# Antibody Fv variants against ribosomal protein uL6m

The target is large ribosomal subunit protein uL6m from Marchantia polymorpha.

Target sequence: MEAKFFCFLEIIGVGYKASTNAQGSILYLKLGFSHEIRLQVTPSVRVFCLKPNLICCTGMDHQKVTQFAAIVKSCKPPEVYKGKGIQYRNEIIHKKQGKKK

Starting Fv, numbered sequentially along each chain: VH: EVQLVQSGAEVKKPGSSVKVSCKASGNTFELYWISWVRQAPGQGLEWMGEIIPLLGLTYYAQKFQGRVTITADESTSTAYMELSSLRSEDTAVYYCARVSQGDSTTLDYWGQGTLVTVSS VL: NFMLTQPHSVSESPGKTVTISCTRSSGSIEDDDVQWYQQRPGSAPTTVIYRNNQRPSGVPDRFSGSIDSSSNSASLTISGLKTEDEADYYCQSYDNNVNVTVFGGGTKLTVL

In silico complex, binder last:
């Protein structure tokens, strides 16, 4: 079984959310702008919206996964005061278990 | 195609616990978002809680906090819901369902349901 | 978190049109997509509408969904009503702020 790399992005903000088309080839982001941001997913990367505010980028190529995740984060980097925007959830590269509120 | 197959019906005494299993047939179970929903006879759908196995993330409805435990076993692609300190009011059909990976809101695949009967 | 309120029951004759409402108690109906499920006796629910107005493959086009910001509600509309549409119907949303799934109380549709 081949190893996969995972990168998780968390969206902080009321009304901010993410989704994908059926093929997972386009990532849609509602980030409080006047328009929805649409990102073409890199062919070597798979994207899942595990929750409306939790995005998983995965693939066999670590560099491609992290490059796409950085593009997503750049759409709305966290604001200093409340942290509104997109941030890396954690730098975990392997499977992890835990509770969250 | 995703299929969710639940364990069989159970009859329990008040004060005991029940653990219902939900086995998934699809790929990448660790990325699933599994929700547990129950339905008492003649009543509506009641959300109990959820798990995302890869991160071990669980959330519970306030009503069930302290009595429900939701877990997952990635090696068998199975989620579990355990409800403790059973009362007659816990008699219900218990469903597992997967939240859609595309829209992150729709419960797109449902298990067949598990009837749990709590009687003295 | 918010609540979703549905009428307890609705009834209508075959061939007619019925509308089932789902009113959101706080925040805007536009903030979180509304799903609709059909549940026949003895069966698990099945999706008839998702993301407010989308039909899954296999669901007849006589099922439609909408939202109305002025009344802060969603609606499921079934036209050309058939006796096989007699079921319980539930609306559902996900409250992203507190990570909870919210169901409406359900509506029993009777086809007379």
């Amino acid at each position: 079984m081949e190893a996969k790399f995972f990168c998780f992005l968390e969206i902080i903000g009321v009304g901010y959310k993410a989704s994908t088309n059926a093929q997972g080839s386009i990532l849609y982001l509602k980030l409080g702008f006047s328009h929805e941001i649409r990102l073409q997913v890199t062919p070597s990367v798979r994207v899942f919206c595990l929750k409306p505010n939790l995005i998983c980028c995965t693939g066999m190529d670590h560099q491609k996964v992290t490059q796409f995740a950085a593009i997503v984060k750049s759409c709305k980097p966290p604001e200093v005061y409340k942290g509104k925007g997109i941030q890396y959830r954690n730098e975990i590269i392997h499977k992890k278990q835990g509770k969250k509120k | 195609e995703v299929q969710l197959v639940q364990s069989g019906a159970e009859v329990k005494k008040p004060g005991s616990s029940v653990k219902v299993s939900c086995k998934a047939s699809g790929n990448t179970f660790e990325l699933y978002w599994i929700s547990w929903v129950r339905q008492a006879p003649g009543q509506g759908l009641e959300w109990m809680g959820e798990i995302i196995p890869l991160l071990g993330l669980t959330y519970y409805a306030q009503k069930f906090q302290g009595r429900v435990t939701i877990t997952a076993d990635e090696s068998t692609s199975t989620a579990y819901m355990e409800l403790s300190s059973l009362r007659s009011e816990d008699t219900a059909v218990y469903y597992c369902a997967r939240v859609s990976q595309g829209d992150s809101t729709t419960l797109d695949y449902w298990g067949q349901g598990t009837l749990v009967t709590v009687s003295s | 978190n918010f609540m979703l309120t549905q009428p307890h029951s609705v009834s209508e004759s075959p061939g007619k049109t019925v509308t089932i409402s789902c009113t959101r108690s706080s925040g805007s109906i536009e903030d979180d997509d509304v799903q609709w499920y059909q549940q026949r006796p003895g069966s698990a629910p099945t999706t008839v509408i998702y993301r407010n107005n989308q039909r899954p493959s296999g669901v007849p086009d006589r099922f439609s969904g909408s939202i109305d910001s002025s009344s802060n509600s969603a609606s499921l509309t079934i036209s050309g009503l058939k006796t096989e549409d007699e079921a319980d119907y539930y609306c559902q949303s996900y409250d992203n702020n507190v990570n909870v799934t919210v169901f409406g109380g359900g509506t029993k549709l009777t086809v007379l």

All structures and effects described here are computed, and none is measured by experiment.

## CDR-H3, CDR-H2 and the VL loops

The model says that VH Thr105Trp, in CDR-H3, weakens the interface with the target. The change replaces a small polar side chain with a large aromatic one. Neither this design nor the start can be placed reliably on the target, so contacts cannot explain the loss. The start remains the running best.

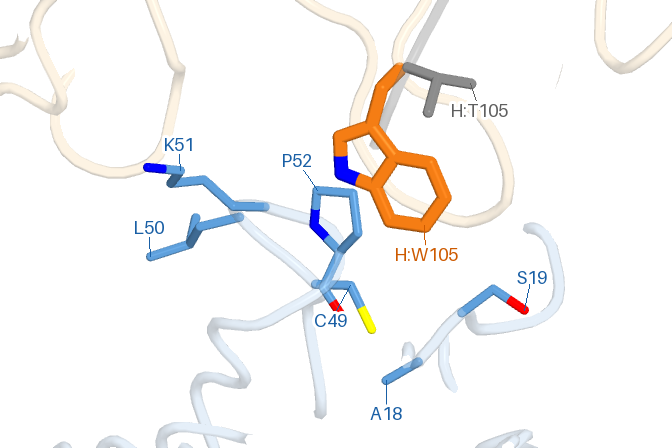
VH Thr105Trp is shown with the old side chain in gray, the new one in orange, and target residues including Ser19, Lys51 and Pro52 in blue. Dashes in these pictures mark polar contacts in a single prediction; some don't hold up in repeat predictions, and the text doesn't count them.

Our model estimates that VH Leu55Gln, in CDR-H2, diminishes binding. The binding mode is uncertain with either residue. Glutamine is close to leucine in size but ends in a polar amide, which suggests that hydrophobic character matters here.

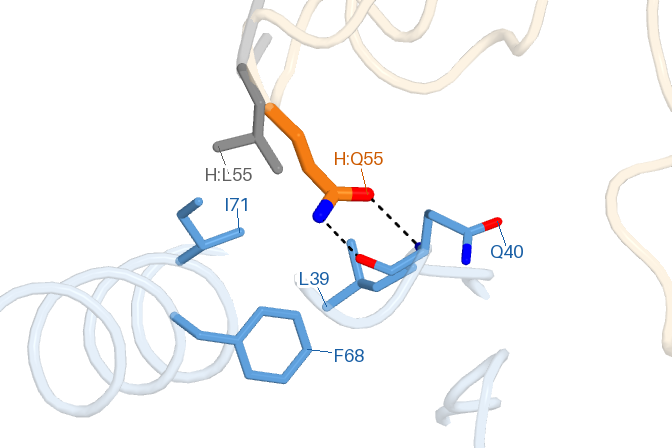
VH Leu55Gln is shown with target Leu39, Gln40, Phe68 and Ile71, with the old binder laid onto the new pose.

Were the binder to take on VL Asn96Asp, in CDR-L3, the predicted result would be essentially no change in binding. Whereas Asn96 has no dependable placement in the start, the new carboxylate forms a salt bridge with target Lys17. The cost of desolvating both charges may offset their attraction, and the change is not kept.

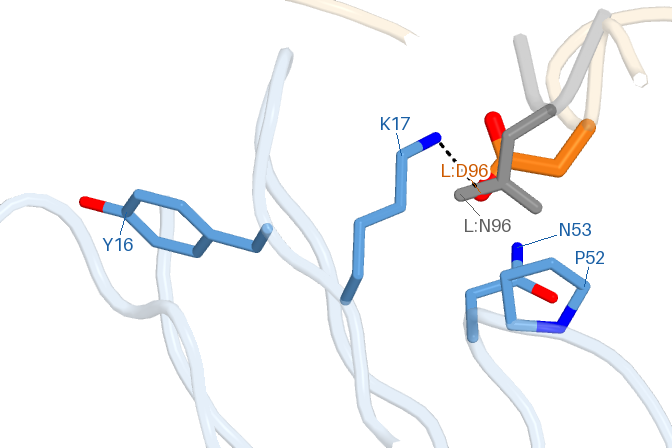
VL Asn96Asp is shown with target Tyr16, Lys17, Pro52 and Asn53.

The VL Asn96Tyr mutant is expected to bind the target less avidly than the running best. No trustworthy contacts are available before or after the change. Since the similarly sized aspartate is tolerated in place of asparagine, the bulk of the tyrosine ring is a possible cause.

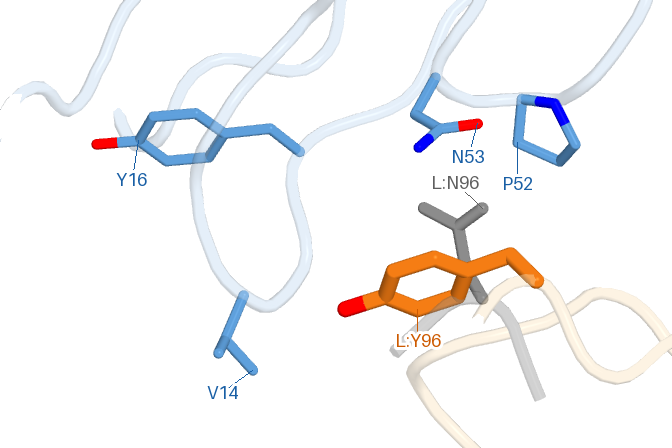
VL Asn96Tyr is shown with target Val14, Tyr16, Pro52 and Asn53.

According to the model, VL Asp31Ala, in CDR-L1, weakens the interface. Removing a negative charge could be unfavorable against this lysine-rich target, but the pose stays unresolved and no partner for the aspartate can be named.

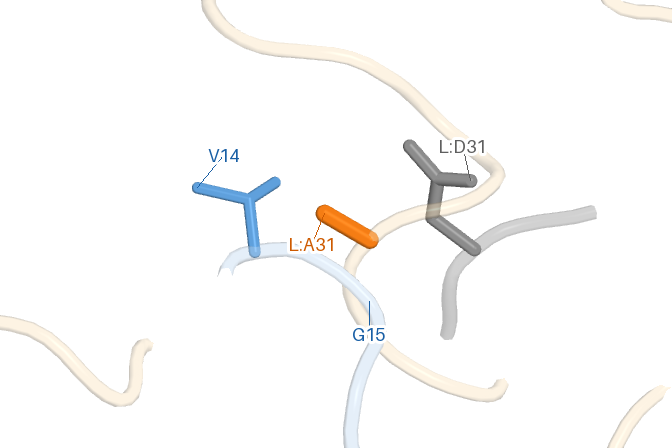
VL Asp31Ala is shown with target Val14 and Gly15.

## The leucines of CDR-H2

By our model's estimate, VH Leu57Asn does not appreciably change binding. The position appears to accept a polar amide in place of a hydrocarbon side chain, although neither design is docked with enough certainty to show why. The leucine is retained.

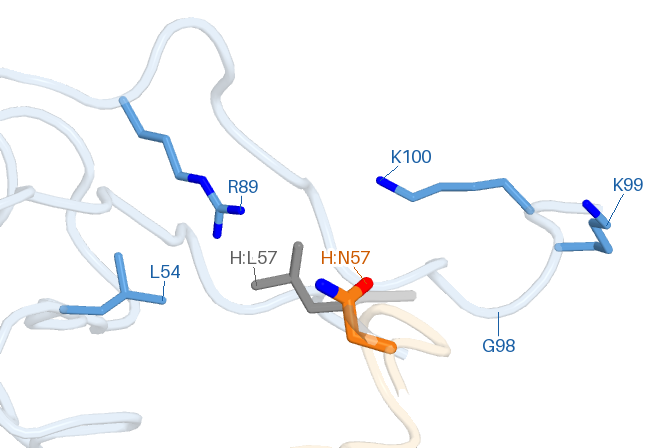
VH Leu57Asn is shown with target Leu54, Arg89, Gly98, Lys99 and Lys100.

If the binder took on VH Leu55Asp, the computed result would be a loss of binding. Contacts again cannot be assigned. A neutral amide and a charged carboxylate both fall short of leucine here, supporting the inference that this position prefers a nonpolar side chain.

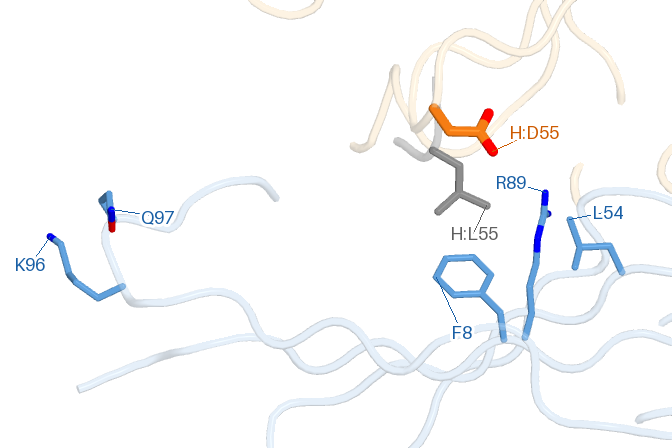
VH Leu55Asp is shown with target Phe8, Leu54, Arg89, Lys96 and Gln97.

The VH Leu54Gln mutant is predicted to bind less avidly than the running best, which is still the start. Its orientation on the target is also in doubt. As at the neighboring position, the loss of hydrophobic surface is a plausible reason.

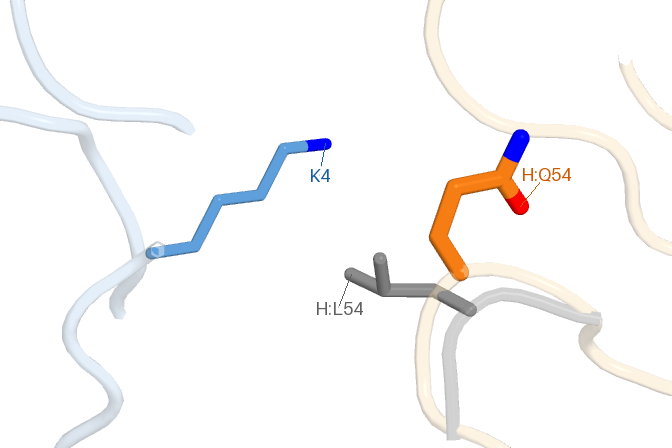
VH Leu54Gln is shown with target Lys4, with the old binder laid onto the new pose.

The model says that VH Leu54Ile strengthens the interface. The previously uncertain complex now has a defined pose, in which the isoleucine rests against target Phe6, Phe8 and Ile92, a hydrophobic patch formed by strand residues. Isoleucine is nonpolar like leucine but branches closer to the backbone, so the gain probably reflects shape. This design becomes the running best.

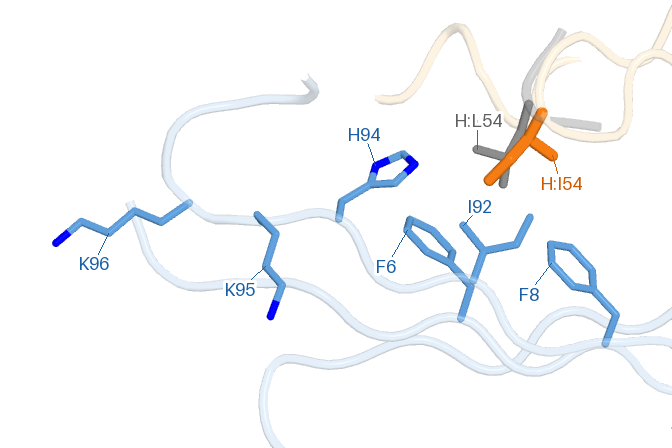
VH Leu54Ile is shown with target residues including Phe6, Phe8, Ile92 and His94.

## CDR-H3 and the neighboring VH loops

Our model estimates that VH Thr105Trp, now added to the design carrying VH Ile54, boosts binding. The threonine has no consistent target partner, whereas the tryptophan lies against target Ser19, Lys51 and Pro52 and hydrogen-bonds to the backbone of target Cys49 and Leu50.

The surrounding interface also shifts. VH Trp33 gains a hydrogen bond to the backbone of target Leu50, VH Gln101 packs against that same residue, and VH Gly102 gains a main-chain hydrogen bond with target Cys49. In exchange, VH Leu31 leaves target Leu50, and VH Ile52 and Ser104 leave target Lys51. Because the same change is unfavorable in the start, the large ring may help only once VH Ile54 has settled the pose. Both changes are carried forward.

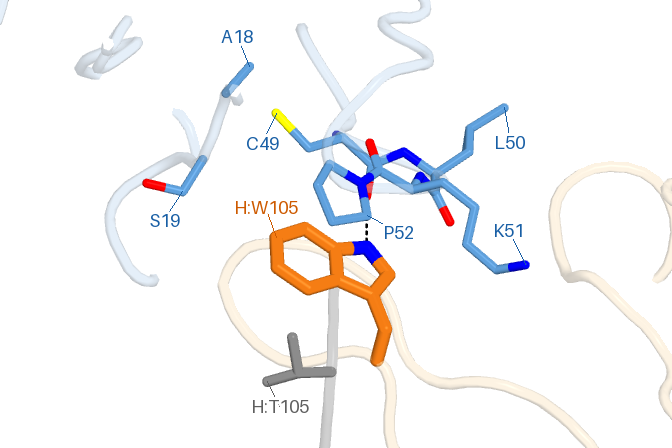
VH Thr105Trp is shown with target Ala18, Ser19 and Cys49 through Pro52.

Were the binder to take on VH Glu50Tyr, in CDR-H2, the predicted result would be a large loss of binding. The glutamate forms a salt bridge with target Lys51, and with tyrosine the complex no longer has a reliable pose. The missing charge pair is a likely cause, though added bulk may contribute.

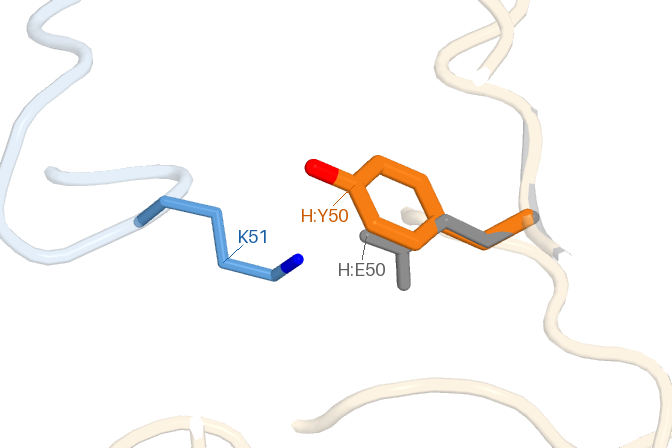
VH Glu50Tyr is shown with target Lys51, with the variant laid onto the earlier design's pose.

The VH Gly102Phe mutant is expected to bind far less avidly than the running best. The backbone of this CDR-H3 glycine hydrogen-bonds to the backbone of target Thr20 and Cys49, while the phenylalanine design cannot be docked with confidence. Such a close approach of main chains probably leaves no room for a large side chain.

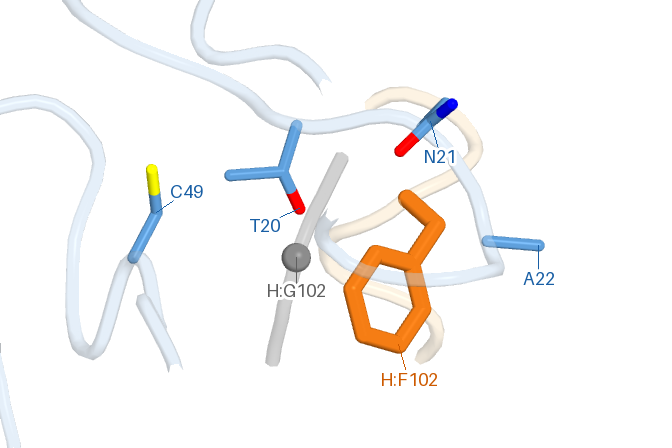
VH Gly102Phe is shown with target Thr20, Asn21, Ala22 and Cys49.

The model indicates that VH Trp33Phe, in CDR-H1, greatly strengthens the interface. Both rings pack against target Leu50, Lys51 and Leu54, but phenylalanine gives up the hydrogen bond to the backbone of target Leu50. The contacts alone therefore do not explain the gain, although a smaller, wholly nonpolar ring may fit these side chains more comfortably. The change joins the running best.

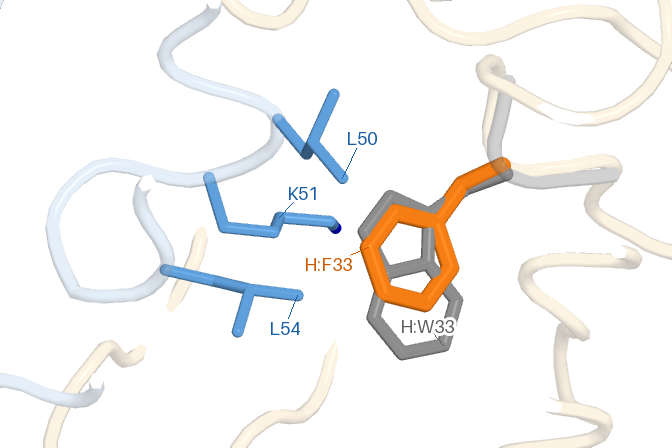
VH Trp33Phe is shown with target Leu50, Lys51 and Leu54.

In our model's estimation, VH Ile52Leu, in CDR-H2, boosts binding. Either isomer sits against target Leu50, and elsewhere VH Trp105 loses its hydrogen bond to that residue's backbone. With no new contact to account for the improvement, a better steric fit is only a conjecture. This design becomes the running best.

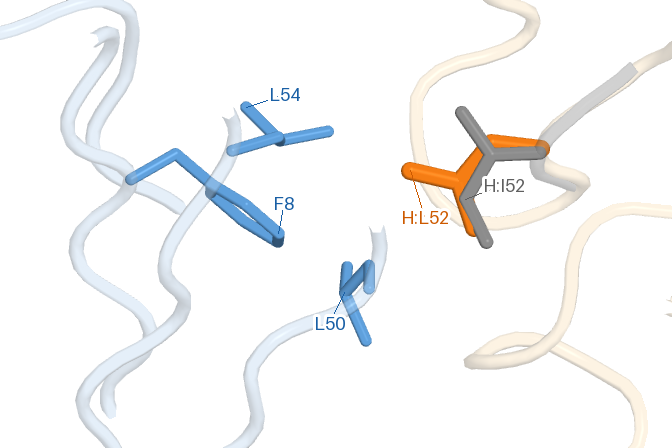
VH Ile52Leu is shown with target Phe8, Leu50 and Leu54.

If this updated binder took on VH Gly102Phe, the modelled result would again be a severe loss of binding. The main-chain hydrogen bonds with target Thr20 and Cys49 disappear, and the phenylalanine finds no lasting contact to replace them. VH Trp105 regains its bond to the backbone of target Leu50 but comes away from target Ser19. The preference for glycine thus holds in both backgrounds.

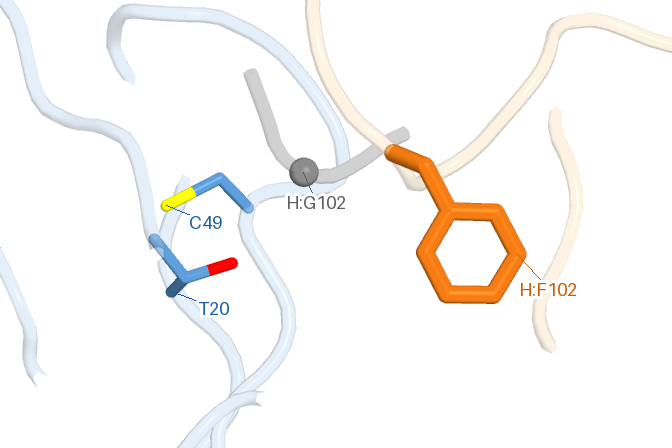
VH Gly102Phe is shown with target Thr20 and Cys49.

The VH Trp105Ser mutant is predicted to bind much less avidly than the running best. Tryptophan covers target Ser19, Lys51 and Pro52 and hydrogen-bonds to the backbone of target Cys49, whereas serine only grazes the lysine and proline. VL Tyr94 also loses its packing against target Pro52. In this pose, a short side chain seems unable to span the surface, and tryptophan stays.

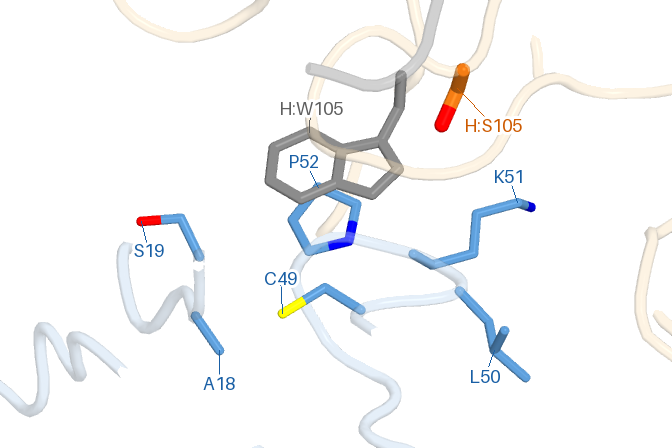
VH Trp105Ser is shown with target Ala18, Ser19 and Cys49 through Pro52.

## CDR-L3

The model says that VL Tyr94Asp leaves the strength of the interface about the same. Tyrosine leans on target Lys51 and Pro52, while aspartate makes no persistent contact. Packing is also lost between VH Trp105 and target Ser19, and between VL Asn96 and target Asn53. Gains elsewhere may compensate: VH Ile54 recovers contact with target Ile92, VH Tyr59 meets target Lys51, and VH Trp105 hydrogen-bonds to the backbone of target Leu50. The change is not kept.

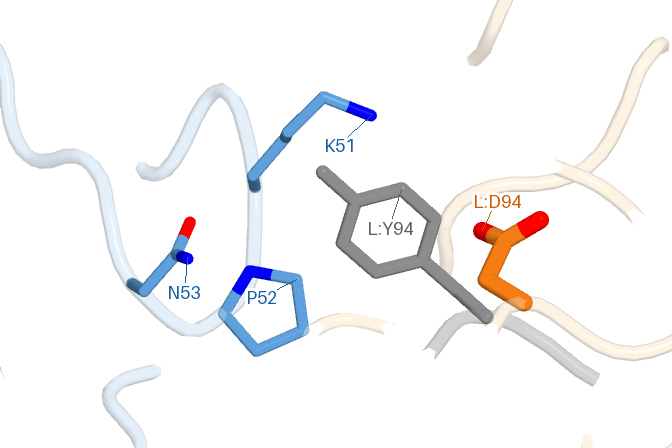
VL Tyr94Asp is shown with target Lys51, Pro52 and Asn53.

Our model estimates that VL Asn99His leaves binding roughly unchanged. The asparagine hydrogen-bonds to target Asn53, which histidine only brushes, and VH Trp105 again trades its contact with target Ser19 for a bond to the backbone of target Leu50. The bond between the two asparagines appears to be dispensable. The running best keeps VL Asn99.

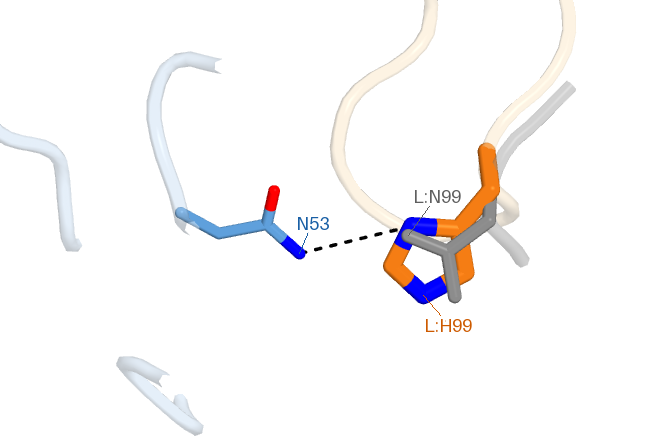
VL Asn99His is shown with target Asn53.

## The complete interface

The best design overall carries VH Trp33Phe/Ile52Leu/Leu54Ile/Thr105Trp with an unchanged VL. It is predicted to bind far better than the start, and its interface is modelled with confidence.

Final Fv: VH: EVQLVQSGAEVKKPGSSVKVSCKASGNTFELYFISWVRQAPGQGLEWMGEILPILGLTYYAQKFQGRVTITADESTSTAYMELSSLRSEDTAVYYCARVSQGDSWTLDYWGQGTLVTVSS VL: NFMLTQPHSVSESPGKTVTISCTRSSGSIEDDDVQWYQQRPGSAPTTVIYRNNQRPSGVPDRFSGSIDSSSNSASLTISGLKTEDEADYYCQSYDNNVNVTVFGGGTKLTVL

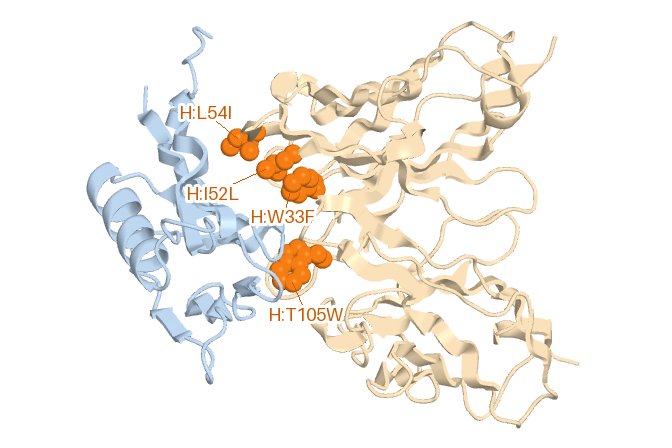
The final complex is shown with the target in pale blue, the binder in pale orange, and the side chains that differ from the start as orange spheres.

The predictions favor a binder that uses its VH loops to engage target Cys49 through Pro52. Glycine at VH 102 allows main-chain hydrogen bonds with target Thr20 and Cys49, and glutamate at VH 50 pairs with target Lys51. Tryptophan at VH 105 covers target Ser19, Lys51 and Pro52, although its benefit appears only with VH Ile54 present. Against target Leu50, phenylalanine is preferred to tryptophan at VH 33, and leucine to isoleucine at VH 52.

They also favor aliphatic side chains over the target's aromatic patch, with isoleucine at VH 54 against target Phe6 and Phe8, and leucine at VH 55 against target Phe8 and Asn90. VH 57 and VL 94, 96 and 99 each tolerate at least one substitution and appear less critical.

The predictions argue against polar residues at VH 54 and 55, an uncharged ring at VH 50, bulk at VH 102, and a small side chain at VH 105 once the pose is established. Tyrosine at VL 96 and alanine at VL 31 are also disfavored, though that evidence comes from designs with uncertain poses.